The target is a polyketide cyclase/dehydrase from Erythrobacter dokdonensis.

Target sequence: MPSIWHLWTDPDTWGAWDGGPIQARAATPLGPGVEGVVVPQAGPEACFTIINWQPQRSYRFATRLPLARLIVDRAVVGECPVTIRHTVWFEGLLAPLWSAILGPGFRRALPSTLTRLVALAEMGGPQ

Starting nanobody, numbered sequentially along the chain: QVQLQESGGGLVQAGGSLRLSCAASGRTDGIYAMGWFRQAPGKEREFVAAVVWSSGSTYNADSVKGRFTISRDNAKNTVSLQMNSLKPEDTAVYYCAAIVFSDRDRPGDDYWGQGTQVTVSS

The two are predicted to dock like this:
């Protein structure tokens, strides 16, 4: 339980479970309204904001895109056993464009991302 | 740093055709995509079509698929929208937009034209 929340809220761990090498610059631990920058392996930096913060239960990671934003919702949806859900979608004027370009990659990557996250949490995860 | 000039708007009867053009000038070397949006009176602006500069891939809103074709000319930094089978509901101000990514660790920027009126009479 605390291991999942720790992994979700410490950007320094994201490279280990969130689809390959990612670097992030933000206040740690994350909290409501925290802003930061993610640095993908290739391509430009992207600004993000933490919204809809519910401690130990959920938050949204909102990444800016031109004329749009990418939303990742990370939530605990059950507690015995702990059950988690990641949801990804696009909002804004260019959401149709970004969904067409980026959406297939997210649909393919989400299952393995969740598998890696759970594996790290069950092994006691890096602290 | 990018300036967009639109042309080609006007009045046309339903079922007719019209071609919009948009030329980009200034610092155009970072253009990622160019496209068209429209805003009808009393409605929110909506996406119409876009082309990604590097790949040439095009994307159209569902409401215009099969009727509108976006194309580009890299040598002229120009995007065009061929609008066929026009309907009265296509009446709107059409805006050209460009998305530019800087080489310096900065988020992308969007640039807009002033808009050109398209009116489709029944």
């Amino acid at each position: 339980m605390p291991s999942i929340w720790h992994l979700w809220t410490d950007p320094d761990t994201w490279g280990a479970w969130d689809g390959g090498p990612i670097q992030a610059r933000a206040a740690t631990p994350l909290g409501p309204g925290v802003e930061g920058v993610v640095v993908p392996q290739a391509g430009p930096e992207a600004c993000f904001t933490i919204i809809n913060w519910q401690p130990q239960r959920s938050y949204r990671f909102a990444t800016r895109l031109p004329l749009a934003r990418l939303i990742v919702d990370r939530a605990v949806v059950g507690e015995c056993p702990v059950t988690i859900r990641h949801t990804v979608w696009f909002e804004g004027l260019l959401a149709p464009l970004w969904s067409a370009i980026l959406g297939p990659g997210f649909r393919r990557a989400l299952p393995s991302t969740l598998t890696r996250l759970v594996a790290l949490a069950e092994m006691g995860g890096p602290q | 740093q990018v300036q967009l000039q639109e042309s080609g708007g006007g009045l046309v009867q339903a079922g007719g055709s019209l071609r919009l053009s948009c030329a980009a000038s200034g610092r155009t070397d970072g253009i990622y995509a160019m496209g068209w949006f429209r805003q009808a009176p009393g409605k929110e602006r909506e996406f119409v079509a876009a082309v990604v500069w590097s790949s040439g891939s095009t994307y159209n809103a569902d409401s215009v698929k099969g009727r509108f074709t976006i194309s580009r000319d890299n040598a002229k930094n120009t995007v065009s929208l061929q609008m066929n089978s026009l309907k009265p509901e296509d009446t709107a101000v059409y805006y050209c937009a460009a998305i530019v990514f800087s080489d310096r660790d900065r988020p992308g920027d969007d640039y807009w034209g002033q808009g050109t009126q398209v009116t489709v009479s029944s």

All structures here are models, and every effect on binding is a prediction drawn from them rather than a measurement.

## Round 1: Tyr32Val + Asp110Gln

Tyr32Val in CDR1 and Asp110Gln in CDR3 are together predicted to impair binding severely. In the starting nanobody, Tyr32 rests against the target's helical Trp98, and Asp110 against its loop residue Leu67. The variant cannot be placed reliably. Valine may be too short to reach Trp98, but either substitution could be responsible.

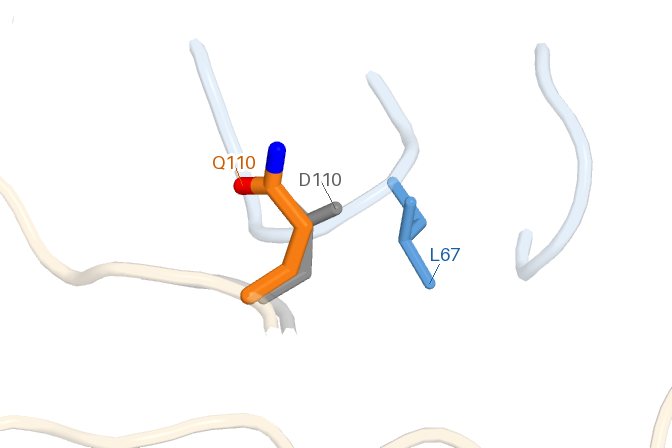
Asp110Gln near target Leu67, overlaid on the earlier design's pose, with the old side chain gray, the new one orange and target residues blue. The close-ups each come from a single predicted structure, whose polar contacts are dashed; the text goes by what most predictions agree on, which may be fewer bonds.

## Round 2: Ala50Ser + Asp110Ser

With Ala50Ser in CDR2 and Asp110Ser, predicted affinity is lower. Ala50 originally meets the target's Leu97, where a hydroxyl would add polarity to a hydrophobic contact, while serine at 110 has less reach toward target Leu67. These explanations are tentative, since no dependable binding geometry emerges.

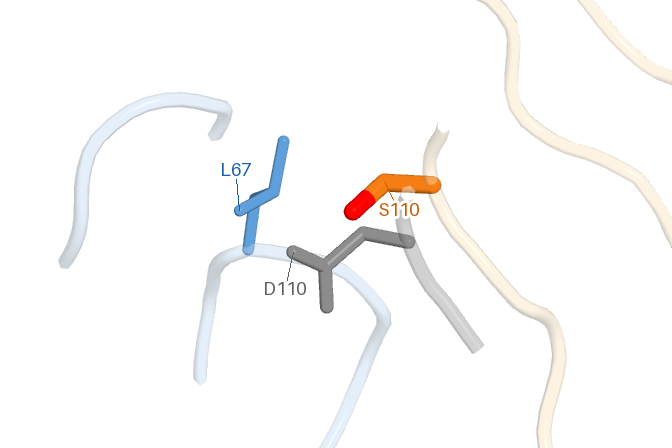
Asp110Ser with the target's Leu67.

## Round 3: Tyr32Trp + Pro107Trp

The nanobody carrying Tyr32Trp and, in CDR3, Pro107Trp is predicted to bind more tightly. Trp32 extends the tyrosine's contact with target Trp98 to Leu97 and Ile101, plausibly because its larger ring covers more of the hydrophobic helix. Pro107 only grazed the target's Glu45 and Cys47, whereas Trp107 lies against Cys47 and Arg64.

Elsewhere, the binder's Ile99 gains target Leu67, and its Asp105 no longer sits close to the like charge of Glu45. Both tryptophans are carried forward.

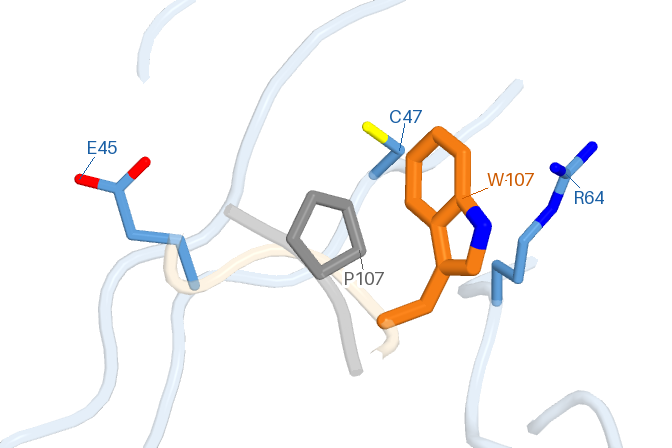
Pro107Trp with the target's Glu45, Cys47 and Arg64.

## Round 4: Asp105Leu + Trp107Ser

Two CDR3 substitutions, Asp105Leu + Trp107Ser, leave predicted affinity about level with the best design so far. Like the aspartate, Leu105 only skims the target loop around Pro44. Ser107 gives up target Cys47 and Arg64 for glancing contact with Leu65 and Pro66, and the binder's Ala50 loses Leu97. The packing of Trp107 thus seems dispensable here, unless the leucine compensates.

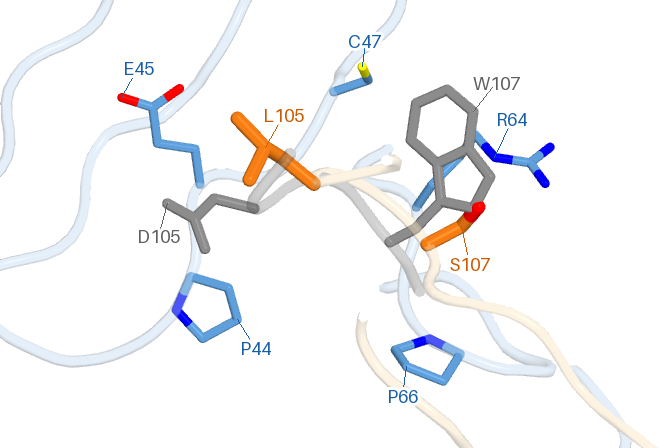
Trp107Ser and Asp105Leu with the target's Pro44, Glu45, Cys47, Arg64 and Pro66.

## Round 5: Asp105Pro + Trp107Gly

Asp105Pro + Trp107Gly is computed to be roughly neutral. Pro105 settles against the target's Glu45, while Gly107 makes no lasting contact. This second tolerated loss of Trp107 suggests that Trp32 supplied much of the gain in round 3, although removing the charge at 105 could mask a cost both times. Neither pair is adopted.

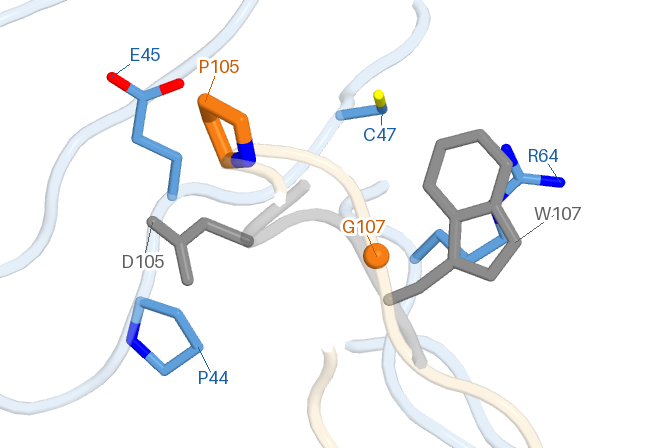
Trp107Gly and Asp105Pro with the target's Pro44, Glu45, Cys47 and Arg64.

## Round 6: Ile99Met + Arg106Pro

Ile99Met + Arg106Pro, both in CDR3, is computed to be strongly unfavorable. Ile99 had fitted against the target's Pro66, Leu67 and Leu94, while Arg106 only brushed Pro44, Glu45 and Cys47. The variant has no trustworthy modeled position. A long, flexible methionine may suit this hydrophobic patch less than a branched residue, or proline may distort CDR3.

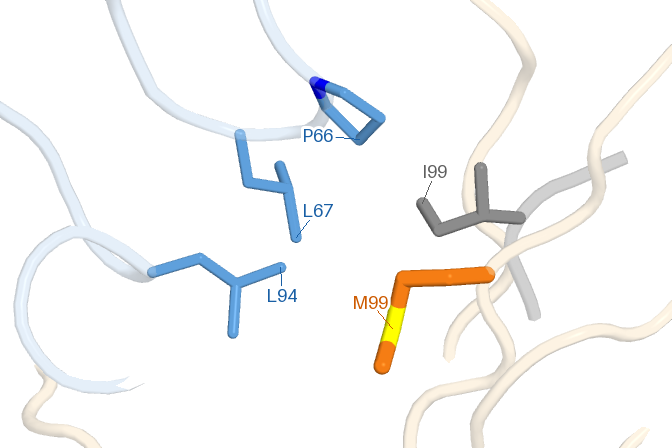
Ile99Met with the target's Pro66, Leu67 and Leu94.

## Round 7: Tyr59Trp + Ile99Val

Combining Tyr59Trp in CDR2 with Ile99Val is predicted to impair binding. Trp59 touches the same target residues as the tyrosine, Leu97, Ala100 and Ile101, so its bulk brings no new partner. The shorter Val99 keeps Pro66 but loses Leu67 and Leu94.

The binder's framework Phe37 picks up Leu67, and Trp107 moves from Cys47 and Arg64 to Pro44 and Pro66. This round alone cannot assign the loss to either substitution.

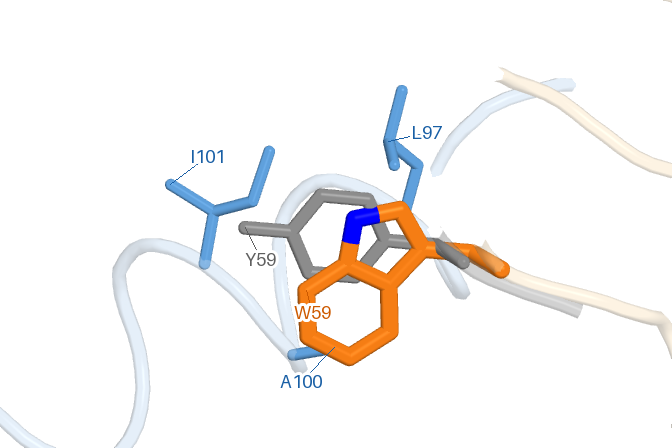
Tyr59Trp with the target's Leu97, Ala100 and Ile101.

## Round 8: Trp32Val + Asp110Gln

Predicted affinity is far lower with Trp32Val + Asp110Gln, and no convincing complex is obtained. Valine is unlikely to span the target's Leu97, Trp98 and Ile101 as Trp32 does, and glutamine alters the residue beside target Leu67. The same two residues fared poorly in round 1, and their effects again cannot be separated.

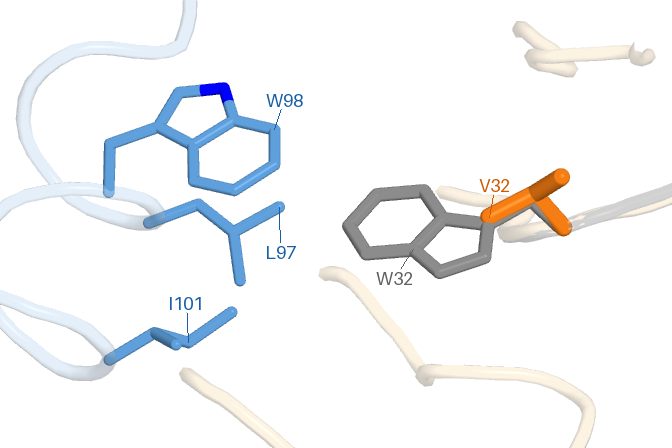
Trp32Val, overlaid on the earlier design's pose, with the target's Leu97, Trp98 and Ile101.

## Round 9: Val52Phe + Trp107Tyr

With Val52Phe in CDR2 and Trp107Tyr, the nanobody is predicted to bind more weakly. Phe52 engages the target's Leu97 and Ile101, where valine only brushed Ile101. Tyr107 retains Cys47 and Arg64 and adds a hydrogen bond to the Cys47 backbone.

These gains do not explain the outcome. One clue is that the binder's Tyr59 shifts from Ile101 to Pro96, perhaps crowded by the new phenyl ring.

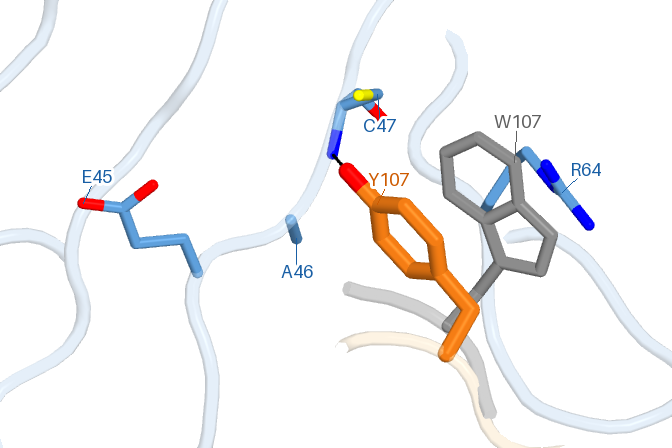
Trp107Tyr with the target's Glu45, Ala46, Cys47 and Arg64.

## Round 10: Val52Tyr + Tyr59Leu

The CDR2 pair Val52Tyr + Tyr59Leu is far inferior by the score, and its placement is uncertain. It removes the ring that covered the target's Leu97, Ala100 and Ile101 and puts a bulky one where valine sat at the edge of Ile101. Together with round 9, this hints that position 52 accommodates aromatic residues poorly.

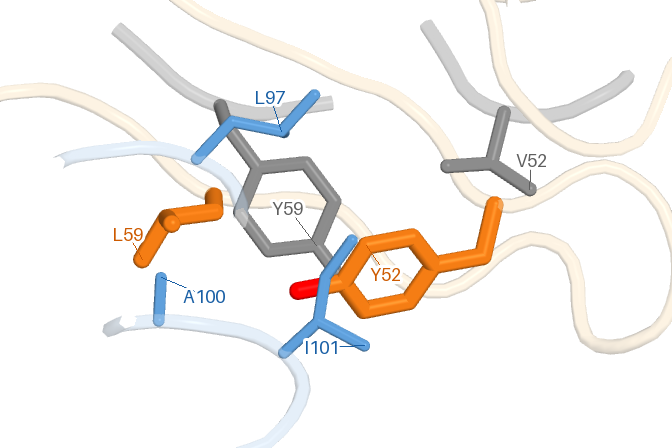
Tyr59Leu and Val52Tyr with the target's Leu97, Ala100 and Ile101.

## Round 11: Phe101Trp + Arg106Asp

Phe101Trp + Arg106Asp in CDR3 makes little difference to predicted affinity. The binder's Phe101 contacted target Pro44 and Pro66, but Trp101 keeps only Pro44. Asp106 remains peripheral, just brushing Pro44. Meanwhile Trp107 leaves Cys47 and Arg64 for Pro44, Pro66 and Trp98, so one ring may make up for what the other loses. The pair is not kept.

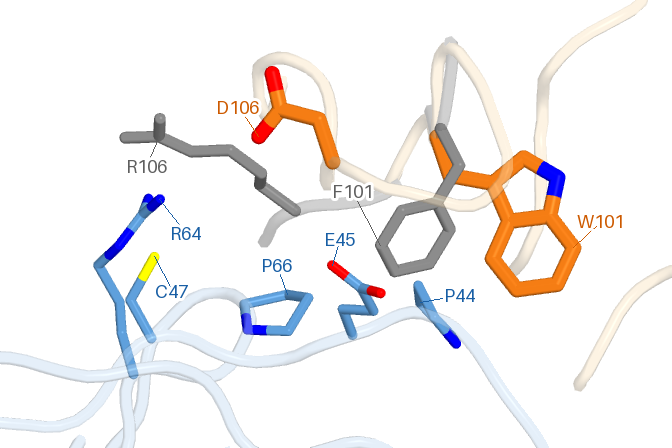
Arg106Asp and Phe101Trp with the target's Pro44, Glu45, Cys47, Arg64 and Pro66.

## Round 12: Ala50Leu + Asp110Tyr

Ala50Leu + Asp110Tyr is predicted to impair binding greatly. Both larger side chains keep their predecessors' target partners, Leu97 and Leu67 respectively. However, the binder's Ile99 loses Leu67 and Leu94, and Trp107 trades Cys47 for Pro44, Pro66 and Trp98. The added bulk may disturb the fit, though these shifts do not clearly account for so large a loss.

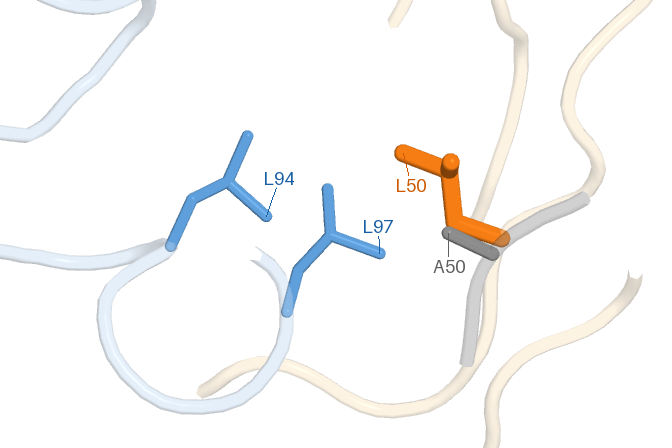
Ala50Leu with the target's Leu94 and Leu97.

## Round 13: Tyr59Ser + Arg106Leu

The variant with Tyr59Ser + Arg106Leu is predicted to bind much more weakly, and the modeling settles on no reliable arrangement. Serine is probably too short to replace the tyrosine against the target's Leu97, Ala100 and Ile101. Arg106 made only marginal contacts and was replaced without a net penalty in round 11, which makes position 59 the likelier cause.

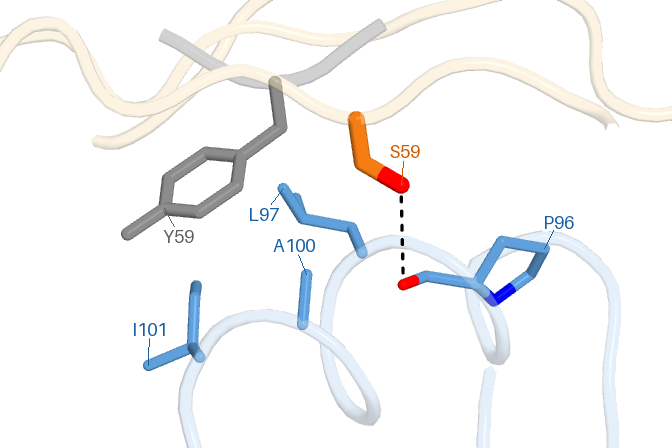
Tyr59Ser with the target's Pro96, Leu97, Ala100 and Ile101.

## Round 14: Ile99Val + Arg104Lys

Ile99Val + Arg104Lys, both in CDR3, is computed to be favorable. Val99 again holds target Pro66 while releasing Leu67 and Leu94, and neither arginine nor lysine at 104 touches the target consistently. The binder's Trp107 moves from Cys47 and Arg64 to Pro44, Pro66 and Trp98, and Ala50 loses Leu97.

Similar movements of Trp107 accompanied neutral and unfavorable rounds, so the contacts leave this gain unexplained. The result does suggest that Trp59 was the liability in round 7. Val99 and Lys104 join the best design so far.

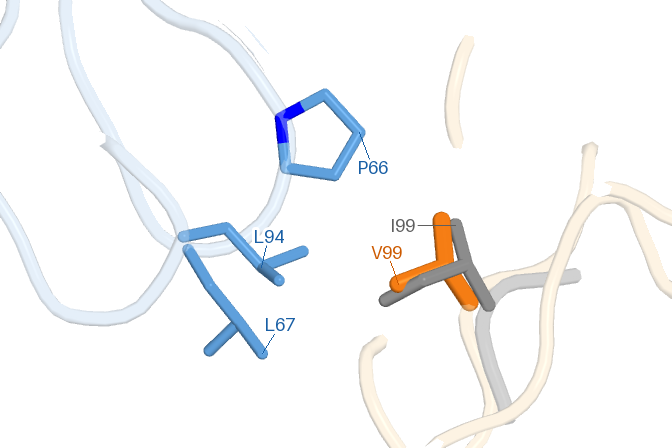
Ile99Val with the target's Pro66, Leu67 and Leu94.

## Round 15: Val52Ile + Asp105Asn

Adding Val52Ile + Asp105Asn is predicted to improve binding. Ile52 sits against the target's Leu97 and Ile101, apparently filling space that valine left open without the bulk of a ring. Asn105 preserves a backbone-to-backbone hydrogen bond that Asp105 now makes with target Glu45, while removing a negative charge near that acidic residue. Either could help, and both are retained.

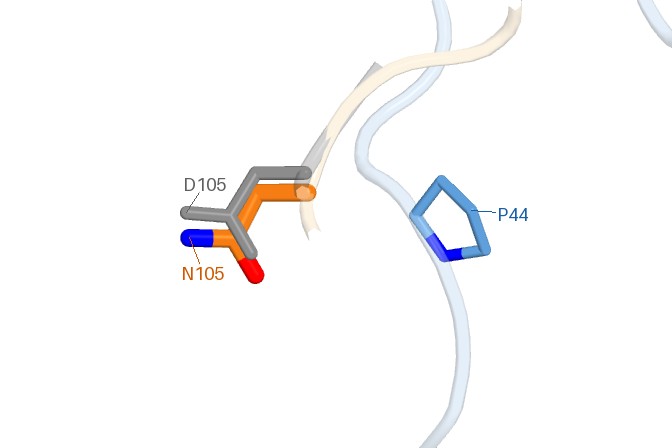
Asp105Asn with the target's Pro44.

## Round 16: Ile52Val + Asn105Pro

Ile52Val + Asn105Pro is inferior by the score to the best design so far. Back at valine, position 52 only skims the target's Leu97 and Ile101, while Pro105 maintains the backbone hydrogen bond with Glu45. The looser packing points to the value of isoleucine's extra carbon, though a cost from proline cannot be excluded.

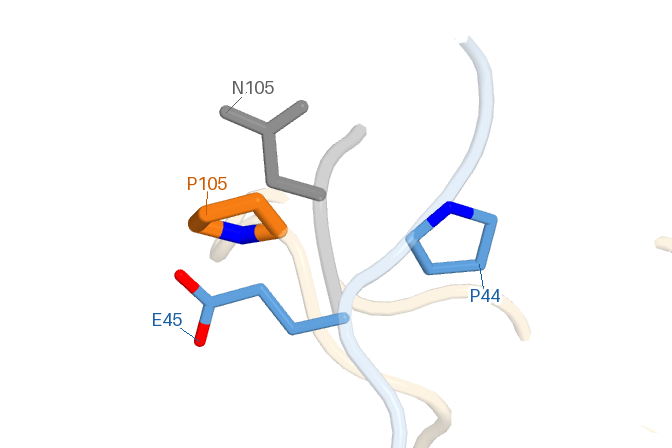
Asn105Pro with the target's Pro44 and Glu45.

## Round 17: Tyr59Lys + Ser102Arg

Predicted affinity is higher with Tyr59Lys and, in CDR3, Ser102Arg. Lys59 keeps the target's Leu97 and exchanges Ala100 and Ile101 for Pro96. Its long, slender chain may lie along the helix with the charged tip in solvent, an option that tryptophan, leucine and serine lack.

Like the serine before it, Arg102 has no persistent target partner, but the added positive charge could act at a distance. Both substitutions are carried forward, with their separate contributions unresolved.

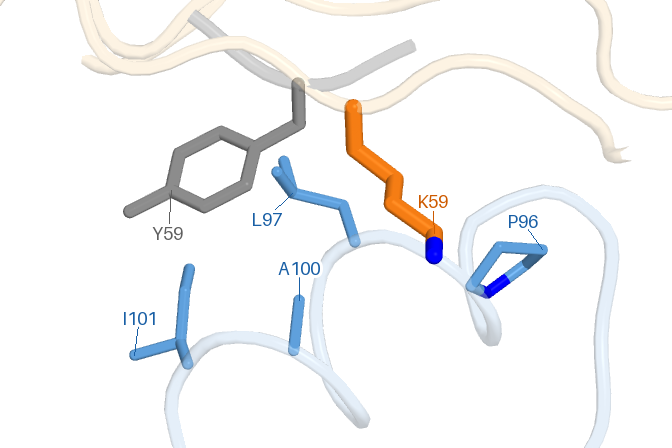
Tyr59Lys with the target's Pro96, Leu97, Ala100 and Ile101.

## Round 18: Trp107Tyr + Asp110Glu

Trp107Tyr + Asp110Glu is computed to be highly unfavorable. Tyr107 lies against the target's Cys47 and Arg64, abandoning the tryptophan's site on Pro44, Pro66 and Trp98, and the binder's Asn105 loses its backbone hydrogen bond with Glu45. Glu110 still contacts target Leu67. CDR3 may by now depend on Trp107 more than in rounds 4 and 5, or the longer acid at 110 may disturb the loop.

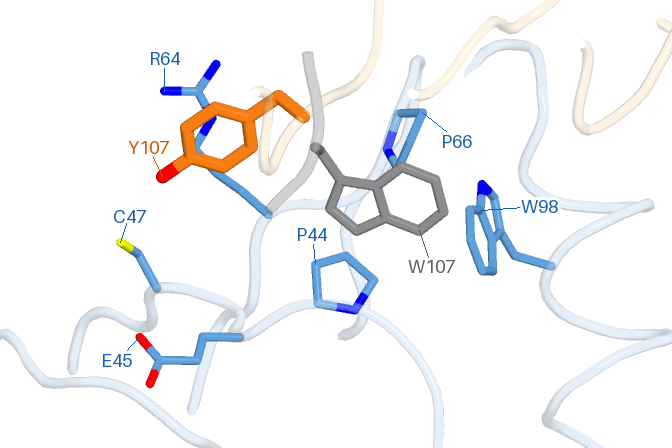
Trp107Tyr with the target's Pro44, Glu45, Cys47, Arg64, Pro66 and Trp98.

## What the predictions favor

The best design overall comes from round 17 and carries Tyr32Trp + Val52Ile + Tyr59Lys + Ile99Val + Ser102Arg + Arg104Lys + Asp105Asn + Pro107Trp. It is predicted to bind far more tightly than the starting nanobody, with a confidently modeled interface.

Final sequence: QVQLQESGGGLVQAGGSLRLSCAASGRTDGIWAMGWFRQAPGKEREFVAAVIWSSGSTKNADSVKGRFTISRDNAKNTVSLQMNSLKPEDTAVYYCAAVVFRDKNRWGDDYWGQGTQVTVSS

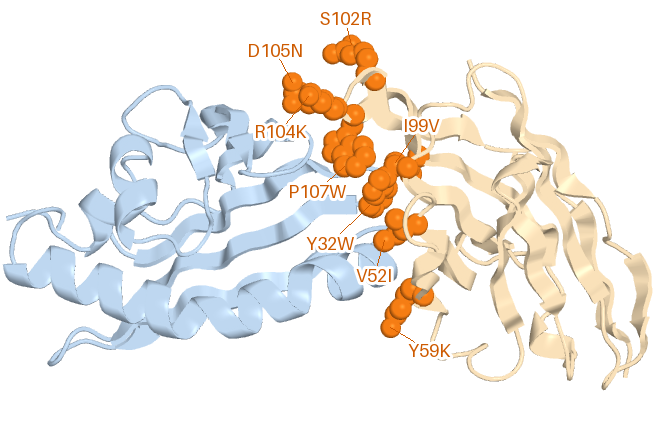
The final complex, with the target pale blue, the nanobody pale orange and the side chains that differ from the start as orange spheres.

The predictions favor a largely hydrophobic interface. Against the target's helical Leu97, Trp98 and Ile101, they prefer a broad aromatic ring at binder position 32 and a medium, branched side chain at 52, with a slender lysine at 59 beside Pro96 and Leu97. The unchanged framework residues Phe37, Arg45, Phe47 and Trp112 together cover the target's Leu67, Leu93, Leu94 and Pro96.

In CDR3, the favored arrangement has a compact valine at 99 against target Pro66 and Leu67, and aromatic rings at 101 and 107 on Pro44, with Trp107 also reaching Pro66 and Trp98. A neutral asparagine at 105 bonds through its backbone to target Glu45.

The models argue against valine at 32, aromatics at 52, serine or leucine at 50, and tryptophan, leucine or serine at 59, as well as methionine at 99 and tyrosine at 107. Every variant replacing Asp110 also has lower predicted affinity, although its contact with target Leu67 does not explain why. Because all substitutions came in pairs, these preferences remain inferences, best supported where several rounds agree.